Substitutions in a minibinder against a DUF86 domain-containing protein

The surface covered by the binder in these models lay on helices near the two ends of the target, a bacterial DUF86 domain-containing protein. It mixed leucines and small polar residues with charged lysine, arginine and glutamate side chains.

Target sequence: MDKQIILDKLSSLKRCVERVESKVPKNSAVLKIDFDLQDIISLNLQRAVQVSVDIAAHINAGLDDARPPASMTDSFDNLNRAGILSESLCIRMKKSVGYRNIAVHEYSTINWDLVFSVATKNLNDFREFSKSILTWLKVQS

Starting binder, a helical design of 74 residues: MSFRERVARLISQMEDALSELDLKFFDRFLFIYFAAMRLKWGSKGGTPSEERELRRLQRAFAELKRDMDEWRRQ

Here is the predicted structure of the unmutated complex.
Amino acid sequence: MDKQIILDKLSSLKRCVERVESKVPKNSAVLKIDFDLQDIISLNLQRAVQVSVDIAAHINAGLDDARPPASMTDSFDNLNRAGILSESLCIRMKKSVGYRNIAVHEYSTINWDLVFSVATKNLNDFREFSKSILTWLKVQS
Amino acid sequence: MSFRERVARLISQMEDALSELDLKFFDRFLFIYFAAMRLKWGSKGGTPSEERELRRLQRAFAELKRDMDEWRRQ
């Protein structure tokens, strides 16, 4: 397990979260009509989820007793079983994968009220995730 | 103590504070932490510029700790 790879990914996650937070408009009505904000926010939210999944996958590859993950969300379950993520945080991170999957696989209509909700109410989930990973990484010396 | 060892000590002190770190301060913490990591791995042995950076990061972390302590008292 390469600690520096995980730290580089945590730095990327921080930048994605900061970009979303800096661009979130006053309300969802502004988001529905501003195509630039739509692009910036949706891209950086998708990247934040992807980087979180990548961190989880990298850690899973280094865990001796981890079950092989069958999906992106299985990687978070393995982190919970290993004591790295609390059950509550694991559930919230798995929900963020649901957002990414909708945005990637459903090209017809994006629910901008949902995007606004995630961007305003759930960014701390990524901060909690980062803190949990960094705390675990300290113990790995 | 070598320059790299002094930077590593700052990093270790920050890691020891993780369990008490409120999310309100997490962005400030990470800014200092990643700057310290870059300084440790990019060090040329403690040039005057590198020494100034270490002192800056040490002060920033001390200020962060003080702000955290004040926040907890509220």
């Amino acid at each position: 397990m390469d600690k520096q790879i995980i730290l580089d990914k945590l730095s990327s996650l921080k930048r994605c979260v900061e970009r979303v937070e800096s661009k979130v408009p006053k309300n969802s009505a502004v988001l529905k009509i501003d195509f630039d904000l739509q692009d910036i926010i949706s891209l950086n939210l998708q990247r934040a989820v992807q980087v979180s999944v990548d961190i989880a996958a990298h850690i899973n590859a280094g865990l001796d007793d981890a079950r092989p993950p069958a999906s992106m969300t299985d990687s978070f379950d393995n982190l919970n079983r290993a004591g790295i993520l609390s059950e509550s945080l694991c559930i919230r991170m798995k929900k963020s994968v649901g957002y990414r999957n909708i945005a990637v696989h459903e090209y017809s209509t994006i629910n901008w009220d949902l995007v606004f909700s995630v961007a305003t109410k759930n960014l701390n989930d990524f901060r909690e995730f980062s803190k949990s990973i960094l705390t675990w990484l300290k113990v790995q010396s | 103590m070598s320059f790299r060892e002094r930077v590593a000590r700052l990093i270790s002190q920050m890691e020891d504070a993780l369990s008490e770190l409120d999310l309100k301060f997490f962005d400030r913490f990470l800014f200092i932490y990643f700057a310290a990591m870059r300084l440790k791995w990019g060090s040329k042995g403690g040039t005057p510029s590198e020494e100034r950076e270490l002192r800056r990061l040490q002060r920033a972390f001390a200020e962060l700790k003080r702000d955290m302590d004040e926040w907890r008292r509220q």

All structures and outcomes here were predicted by computer from a modelled interface, and none was measured. Each round altered the best design so far, called the incumbent, and was compared with it. Substituted residues always belong to the binder.

In round 1, D27→E in the second helix reduced predicted binding. Glutamate keeps the negative charge and reaches one carbon farther, but neither the start nor the variant could be placed reliably on the target, so contacts could not explain the result.

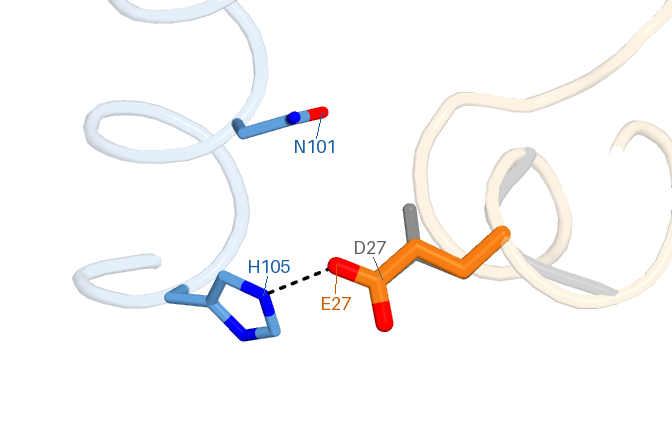
D27→E near target N101 and H105, with the old binder laid onto the new pose; the old side chain is gray, the new one orange and target residues blue. Throughout, dashed lines are the polar contacts of just the one model drawn; a bond that most other predictions lack is treated as absent in the text.

Round 2 tried Y33→P, and the predicted effect was negative. Placement was again uncertain for both designs. Proline lacks the backbone amide hydrogen that a helix relies on, so it may have distorted the second helix as well as removing an aromatic ring. The start remained the incumbent.

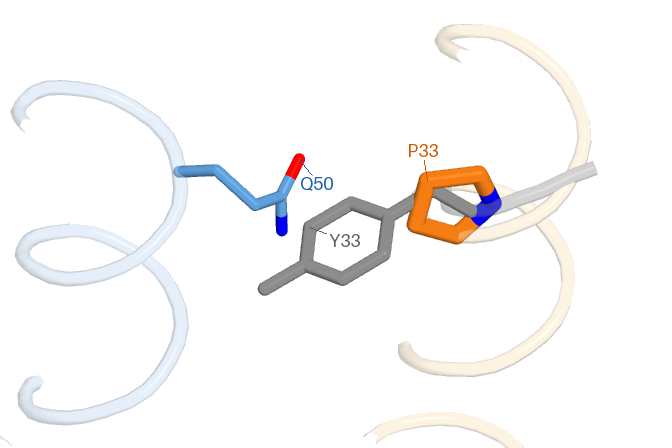
Y33→P near target Q50, with the old binder laid onto the new pose.

With F31→E in round 3, predicted binding was improved. The binder now took up a credible position, with E31 just grazing target K14. A carboxylate plausibly suited the neighborhood of a lysine better than a phenyl ring did, although no salt bridge appeared and losing the ring may have mattered more. This variant became the incumbent.

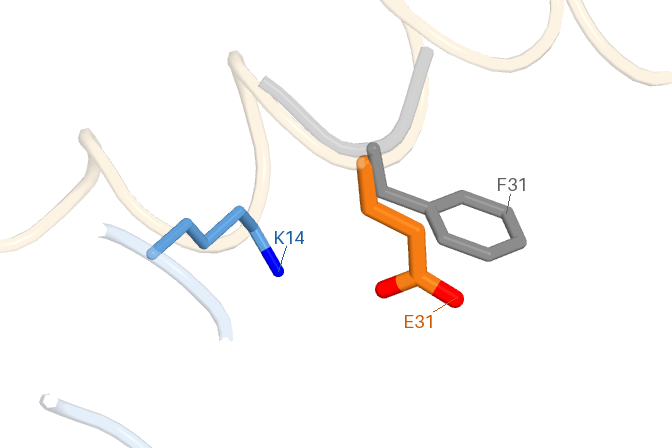
F31→E beside target K14.

E15→W, in round 4, greatly reduced predicted binding. On the first helix, E15 had rested against target K138 and made a backbone hydrogen bond to it. With tryptophan, the complex was no longer well defined. The bulky, uncharged ring probably fitted poorly beside that lysine, and E15 stayed.

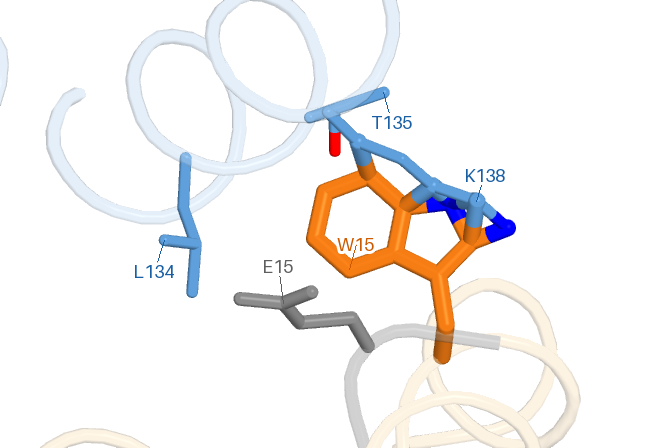
E15→W with target L134, T135 and K138.

Round 5 combined S19→P + F29→Y, and the variant was predicted to bind more tightly. S19 had brushed target K131, and proline brushed K138 as well; either ring at position 29 only skimmed target L134. Elsewhere, binder L18 settled against target K131 and binder M37 against target L7, suggesting better seating overall. Neither substitution could be credited alone, and both were carried forward.

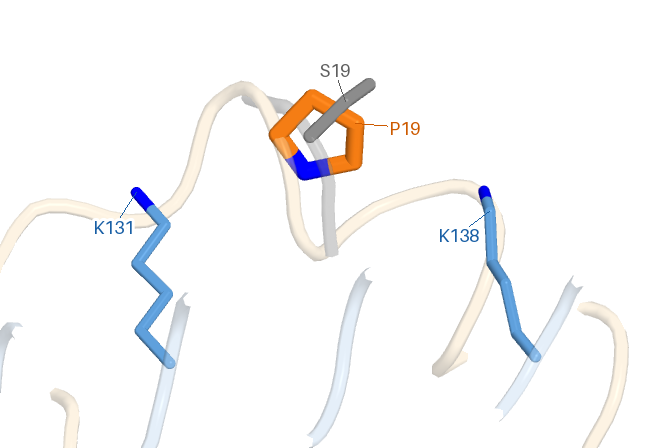
S19→P with target K131 and K138.

The predicted effect of L23→F in round 6 was strongly negative. L23, early in the second helix, had nestled against target N124, R127 and E128. Phenylalanine kept R127 and E128 but traded N124 for K131, which suggests that the rigid ring could not sit where the branched leucine had. Leucine was retained.

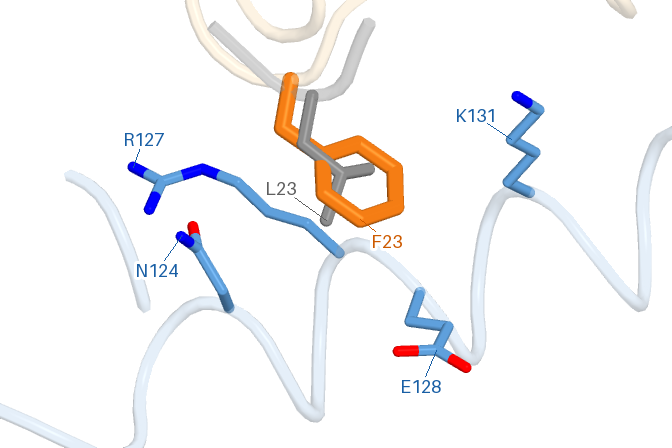
L23→F among target N124, R127, E128 and K131.

Round 7 paired D16→S + L23→V, and predicted binding was sharply reduced. D16 had made only glancing contact with target K138, whereas L23 had lain against N124, R127 and E128. The variant had no dependable placement. Valine's shorter reach and lower helix propensity offer a likely cause, though the serine could have contributed, and both were dropped.

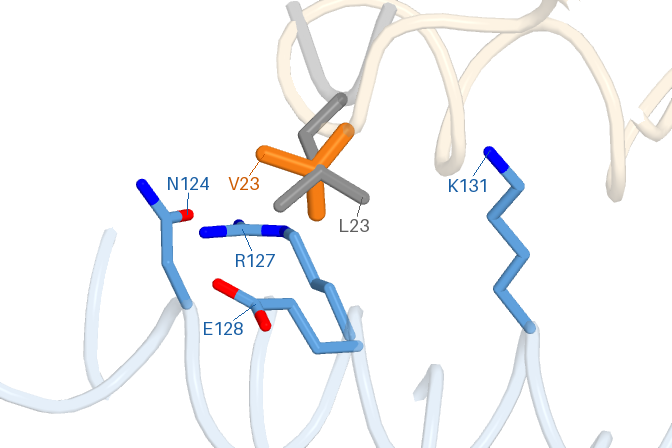
L23→V among target N124, R127, E128 and K131.

After E31→G + W41→S in round 8, predicted binding was essentially unchanged. Position 31 still grazed target K14. Serine gave up the tryptophan's packing against target Q4 and L7, and binder M37 also left L7. Those contacts and the charge at 31 thus seemed dispensable here, unless one substitution offset the other. The incumbent stood.

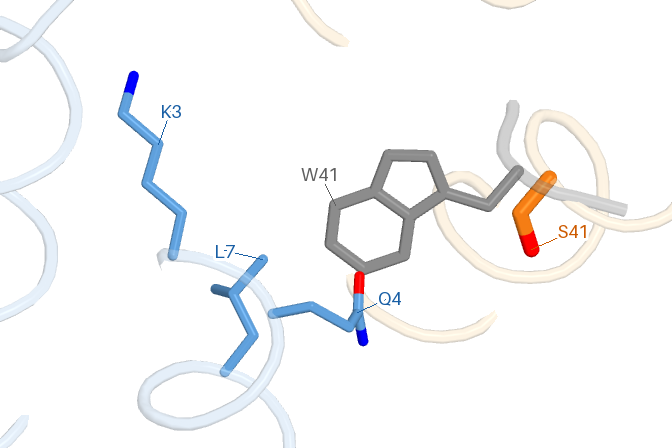
W41→S with target K3, Q4 and L7.

Y29→Q in round 9 gave a variant predicted to bind much more weakly. The tyrosine had only skimmed target L134, yet with glutamine the binder's position became uncertain. So light a contact hardly explains the loss; an aromatic ring here may also have supported the binder's own helices. Y29 was kept.

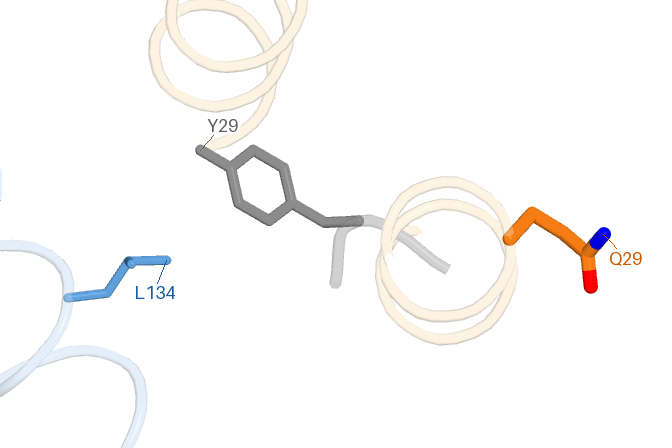
Y29→Q beside target L134, with the variant laid onto the earlier design's pose.

Round 10 made the substitution E31→R, which reduced predicted binding. Where glutamate had lightly met target K14, arginine put a positive charge close to that of the lysine. Since glycine had been tolerated in round 8, repulsion seemed a better explanation than a lost attraction. The incumbent kept E31.

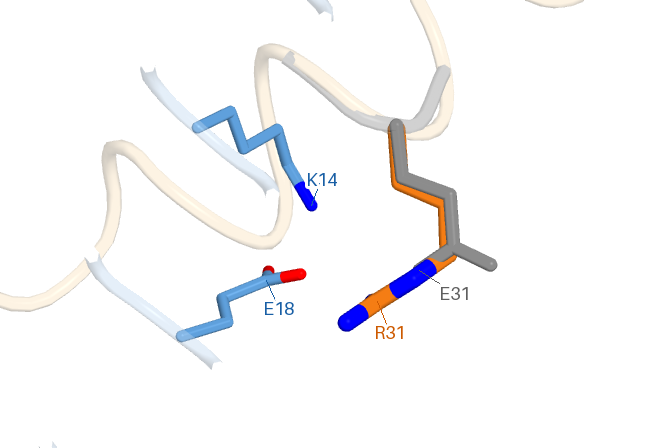
E31→R with target K14 and E18.

For L18→F in round 11, the predicted effect was large and negative. L18 had lain against target K131, L134 and T135, with a backbone hydrogen bond to K131, while the variant could not be positioned with confidence. Phenylalanine apparently failed to reproduce leucine's fit in this design and was set aside.

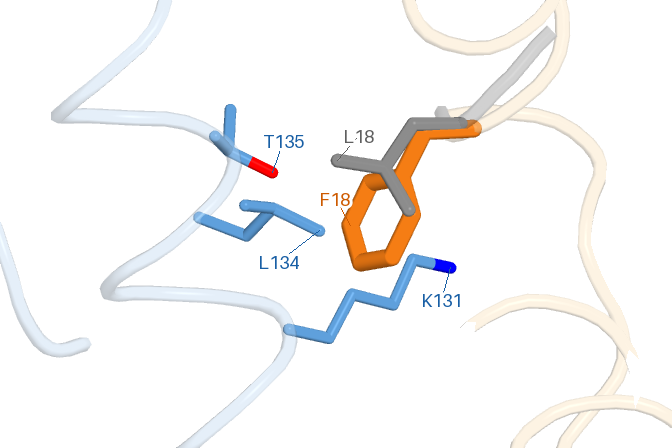
L18→F with target K131, L134 and T135, the variant laid onto the earlier design's pose.

In round 12, F34→L greatly improved predicted binding. Phenylalanine had pressed against target L10, S11 and K14, whereas leucine met L7 and S11. New packing appeared along the second helix, between binder Y29 and target L134, binder Y33 and target L7, and binder W41 and target K3. The smaller side chain probably let the whole helix lie closer, so that trimming one residue helped its neighbors. This variant became the incumbent.

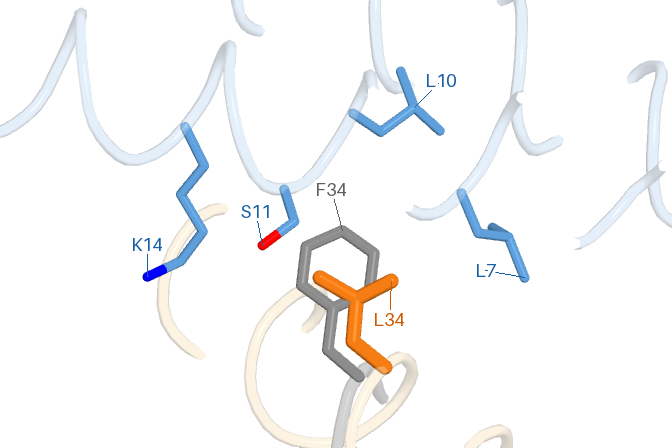
F34→L with target L7, L10, S11 and K14.

L18→Y in round 13 left predicted binding about the same. Leucine had packed against target K131, L134 and T135. Tyrosine lay against L134, T135 and K138, and hydrogen bonded to T135 and to the backbone of K131 and T135. Binder E15 exchanged its backbone hydrogen bond with K138 for a salt bridge, binder L21 gained packing against K131, and binder F26 traded target R127 for L134.

The gains and losses apparently balanced, and L18 stayed. The hydroxyl may explain why tyrosine was tolerated when phenylalanine was not, although the incumbent had also changed between those rounds.

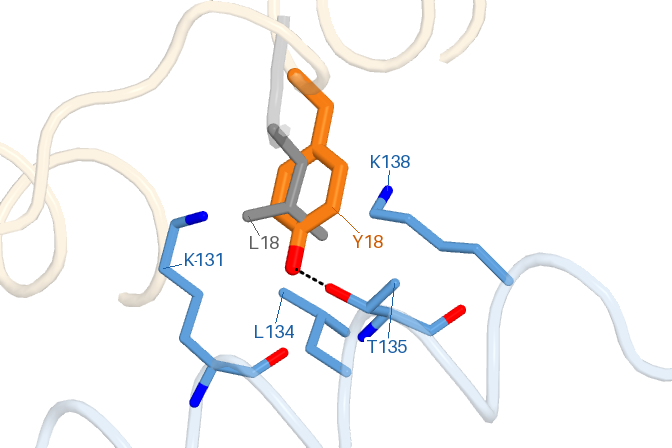
L18→Y with target K131, L134, T135 and K138.

With L18→T in round 14, the binder was predicted to bind more weakly. Leucine's packing against target K131, L134 and T135 dwindled to faint contact with K131 and T135. Threonine was probably too short to reach the hydrophobic side chain of L134, which leucine and tyrosine both did. It was not adopted.

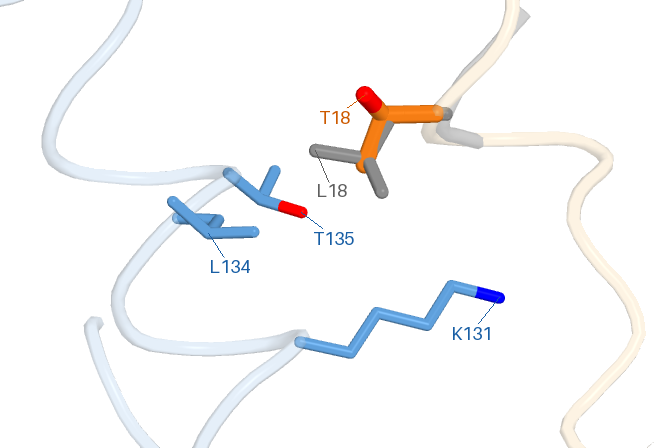
L18→T with target K131, L134 and T135.

Round 15 brought F26→Y + Y33→N, and predicted binding was greatly reduced. Y26 preserved the ring's packing against target R127, S130 and K131 and added hydrogen bonds to S130 and its backbone. N33, however, lost the tyrosine's contact with target L7 and scarcely reached L134. The binder shifted, and its W41 left target K3.

Lost hydrophobic cover at position 33 plausibly outweighed the new hydrogen bonds, but the added hydroxyl at 26 could also have driven the shift. Neither substitution was kept.

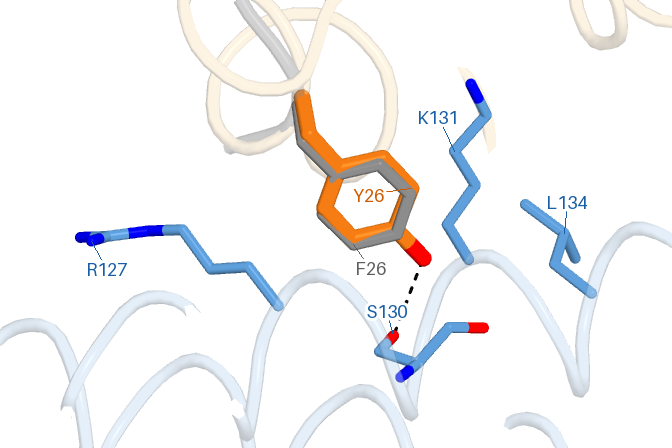
F26→Y with target R127, S130, K131 and L134.

The predicted effect of R56→E in round 16 was roughly neutral. This position on the third helix had no lasting contact with the target before or after, which probably explains why even a charge reversal mattered so little. The incumbent was retained.

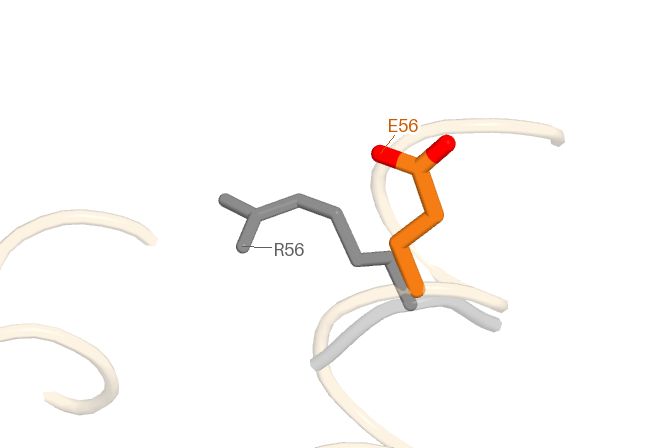
R56→E, with no target residue close enough to be drawn.

In round 17, D69→E left predicted binding practically unchanged. Also on the third helix, neither acid engaged the target steadily, so the extra length presumably had nothing to act on. D69 stayed.

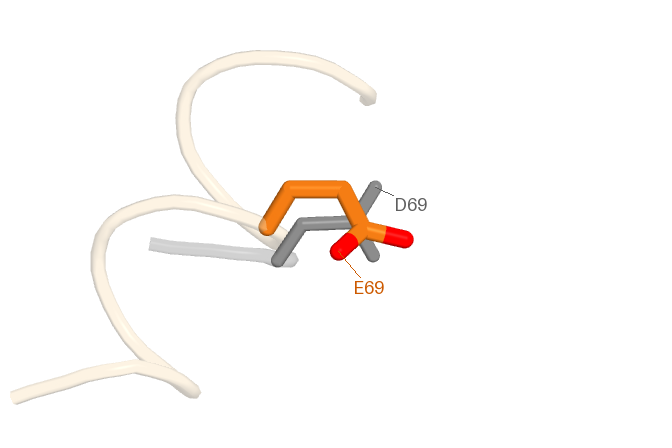
D69→E, with no target residue near enough to show.

Round 18 joined L23→Q + L30→E, with a strongly negative predicted effect. L23 had rested against target N124, R127 and E128, and L30 against L10 and K14; the variant had no reliable placement. Polar side chains are costly to bury, and any attraction between E30 and target K14 apparently did not compensate. The loss could not be divided between the two substitutions, and both were discarded.

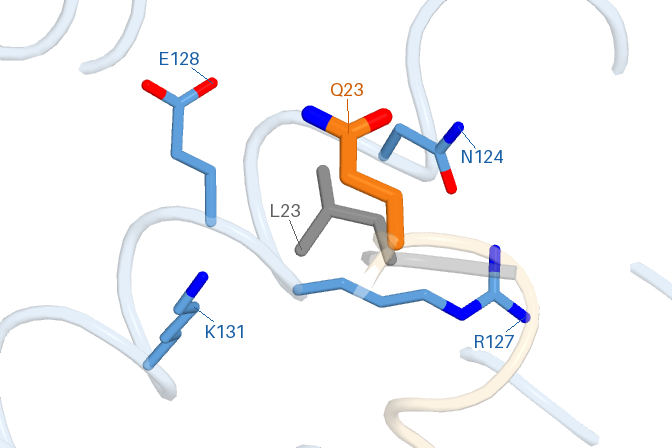
L23→Q with target N124, R127, E128 and K131, the variant laid onto the earlier design's pose.

The best design overall was the incumbent from round 12, carrying S19→P + F29→Y + F31→E + F34→L. It had a confidently modelled interface and was predicted to bind far more tightly than the start.

Final sequence: MSFRERVARLISQMEDALPELDLKFFDRYLEIYLAAMRLKWGSKGGTPSEERELRRLQRAFAELKRDMDEWRRQ

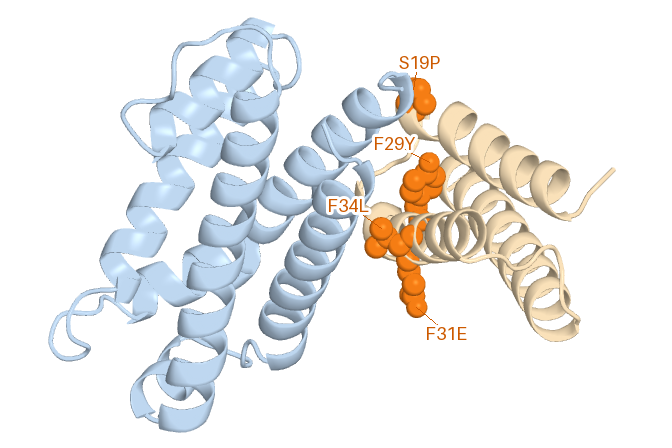
The whole final complex, with the target pale blue, the binder pale orange and the side chains that differ from the start as orange spheres.

Against this target, the predictions favored a hydrophobic face along the binder's second helix. Leucine suited position 23, against target N124, R127 and E128; position 30, against L10 and K14; and position 34, against L7 and S11. Aromatic rings completed the face, with binder F26 on target R127, S130 and K131, Y29 on L134, and Y33 spanning L7 and L134. Binder M37 and W41 also covered target L7 but seemed less essential.

On the first helix, the predictions favored leucine or tyrosine at 18, reaching target L134, and glutamate over tryptophan at 15, beside target K138. Binder L21 added a backbone hydrogen bond to target K131, and binder D27 formed a salt bridge with target R127 despite lying near the acidic E18 and E21. Glutamate suited position 31, near target K14, though its charge did not appear necessary.

The changes to avoid, by these predictions, were phenylalanine at 18, 23, 31 or 34, threonine at 18, glutamate at 27, glutamine at 29, arginine at 31 and proline at 33. Paired substitutions that shortened or added polarity to the packing residues at 23, 30 or 33 also fared badly. The two positions tried on the third helix made little predicted difference.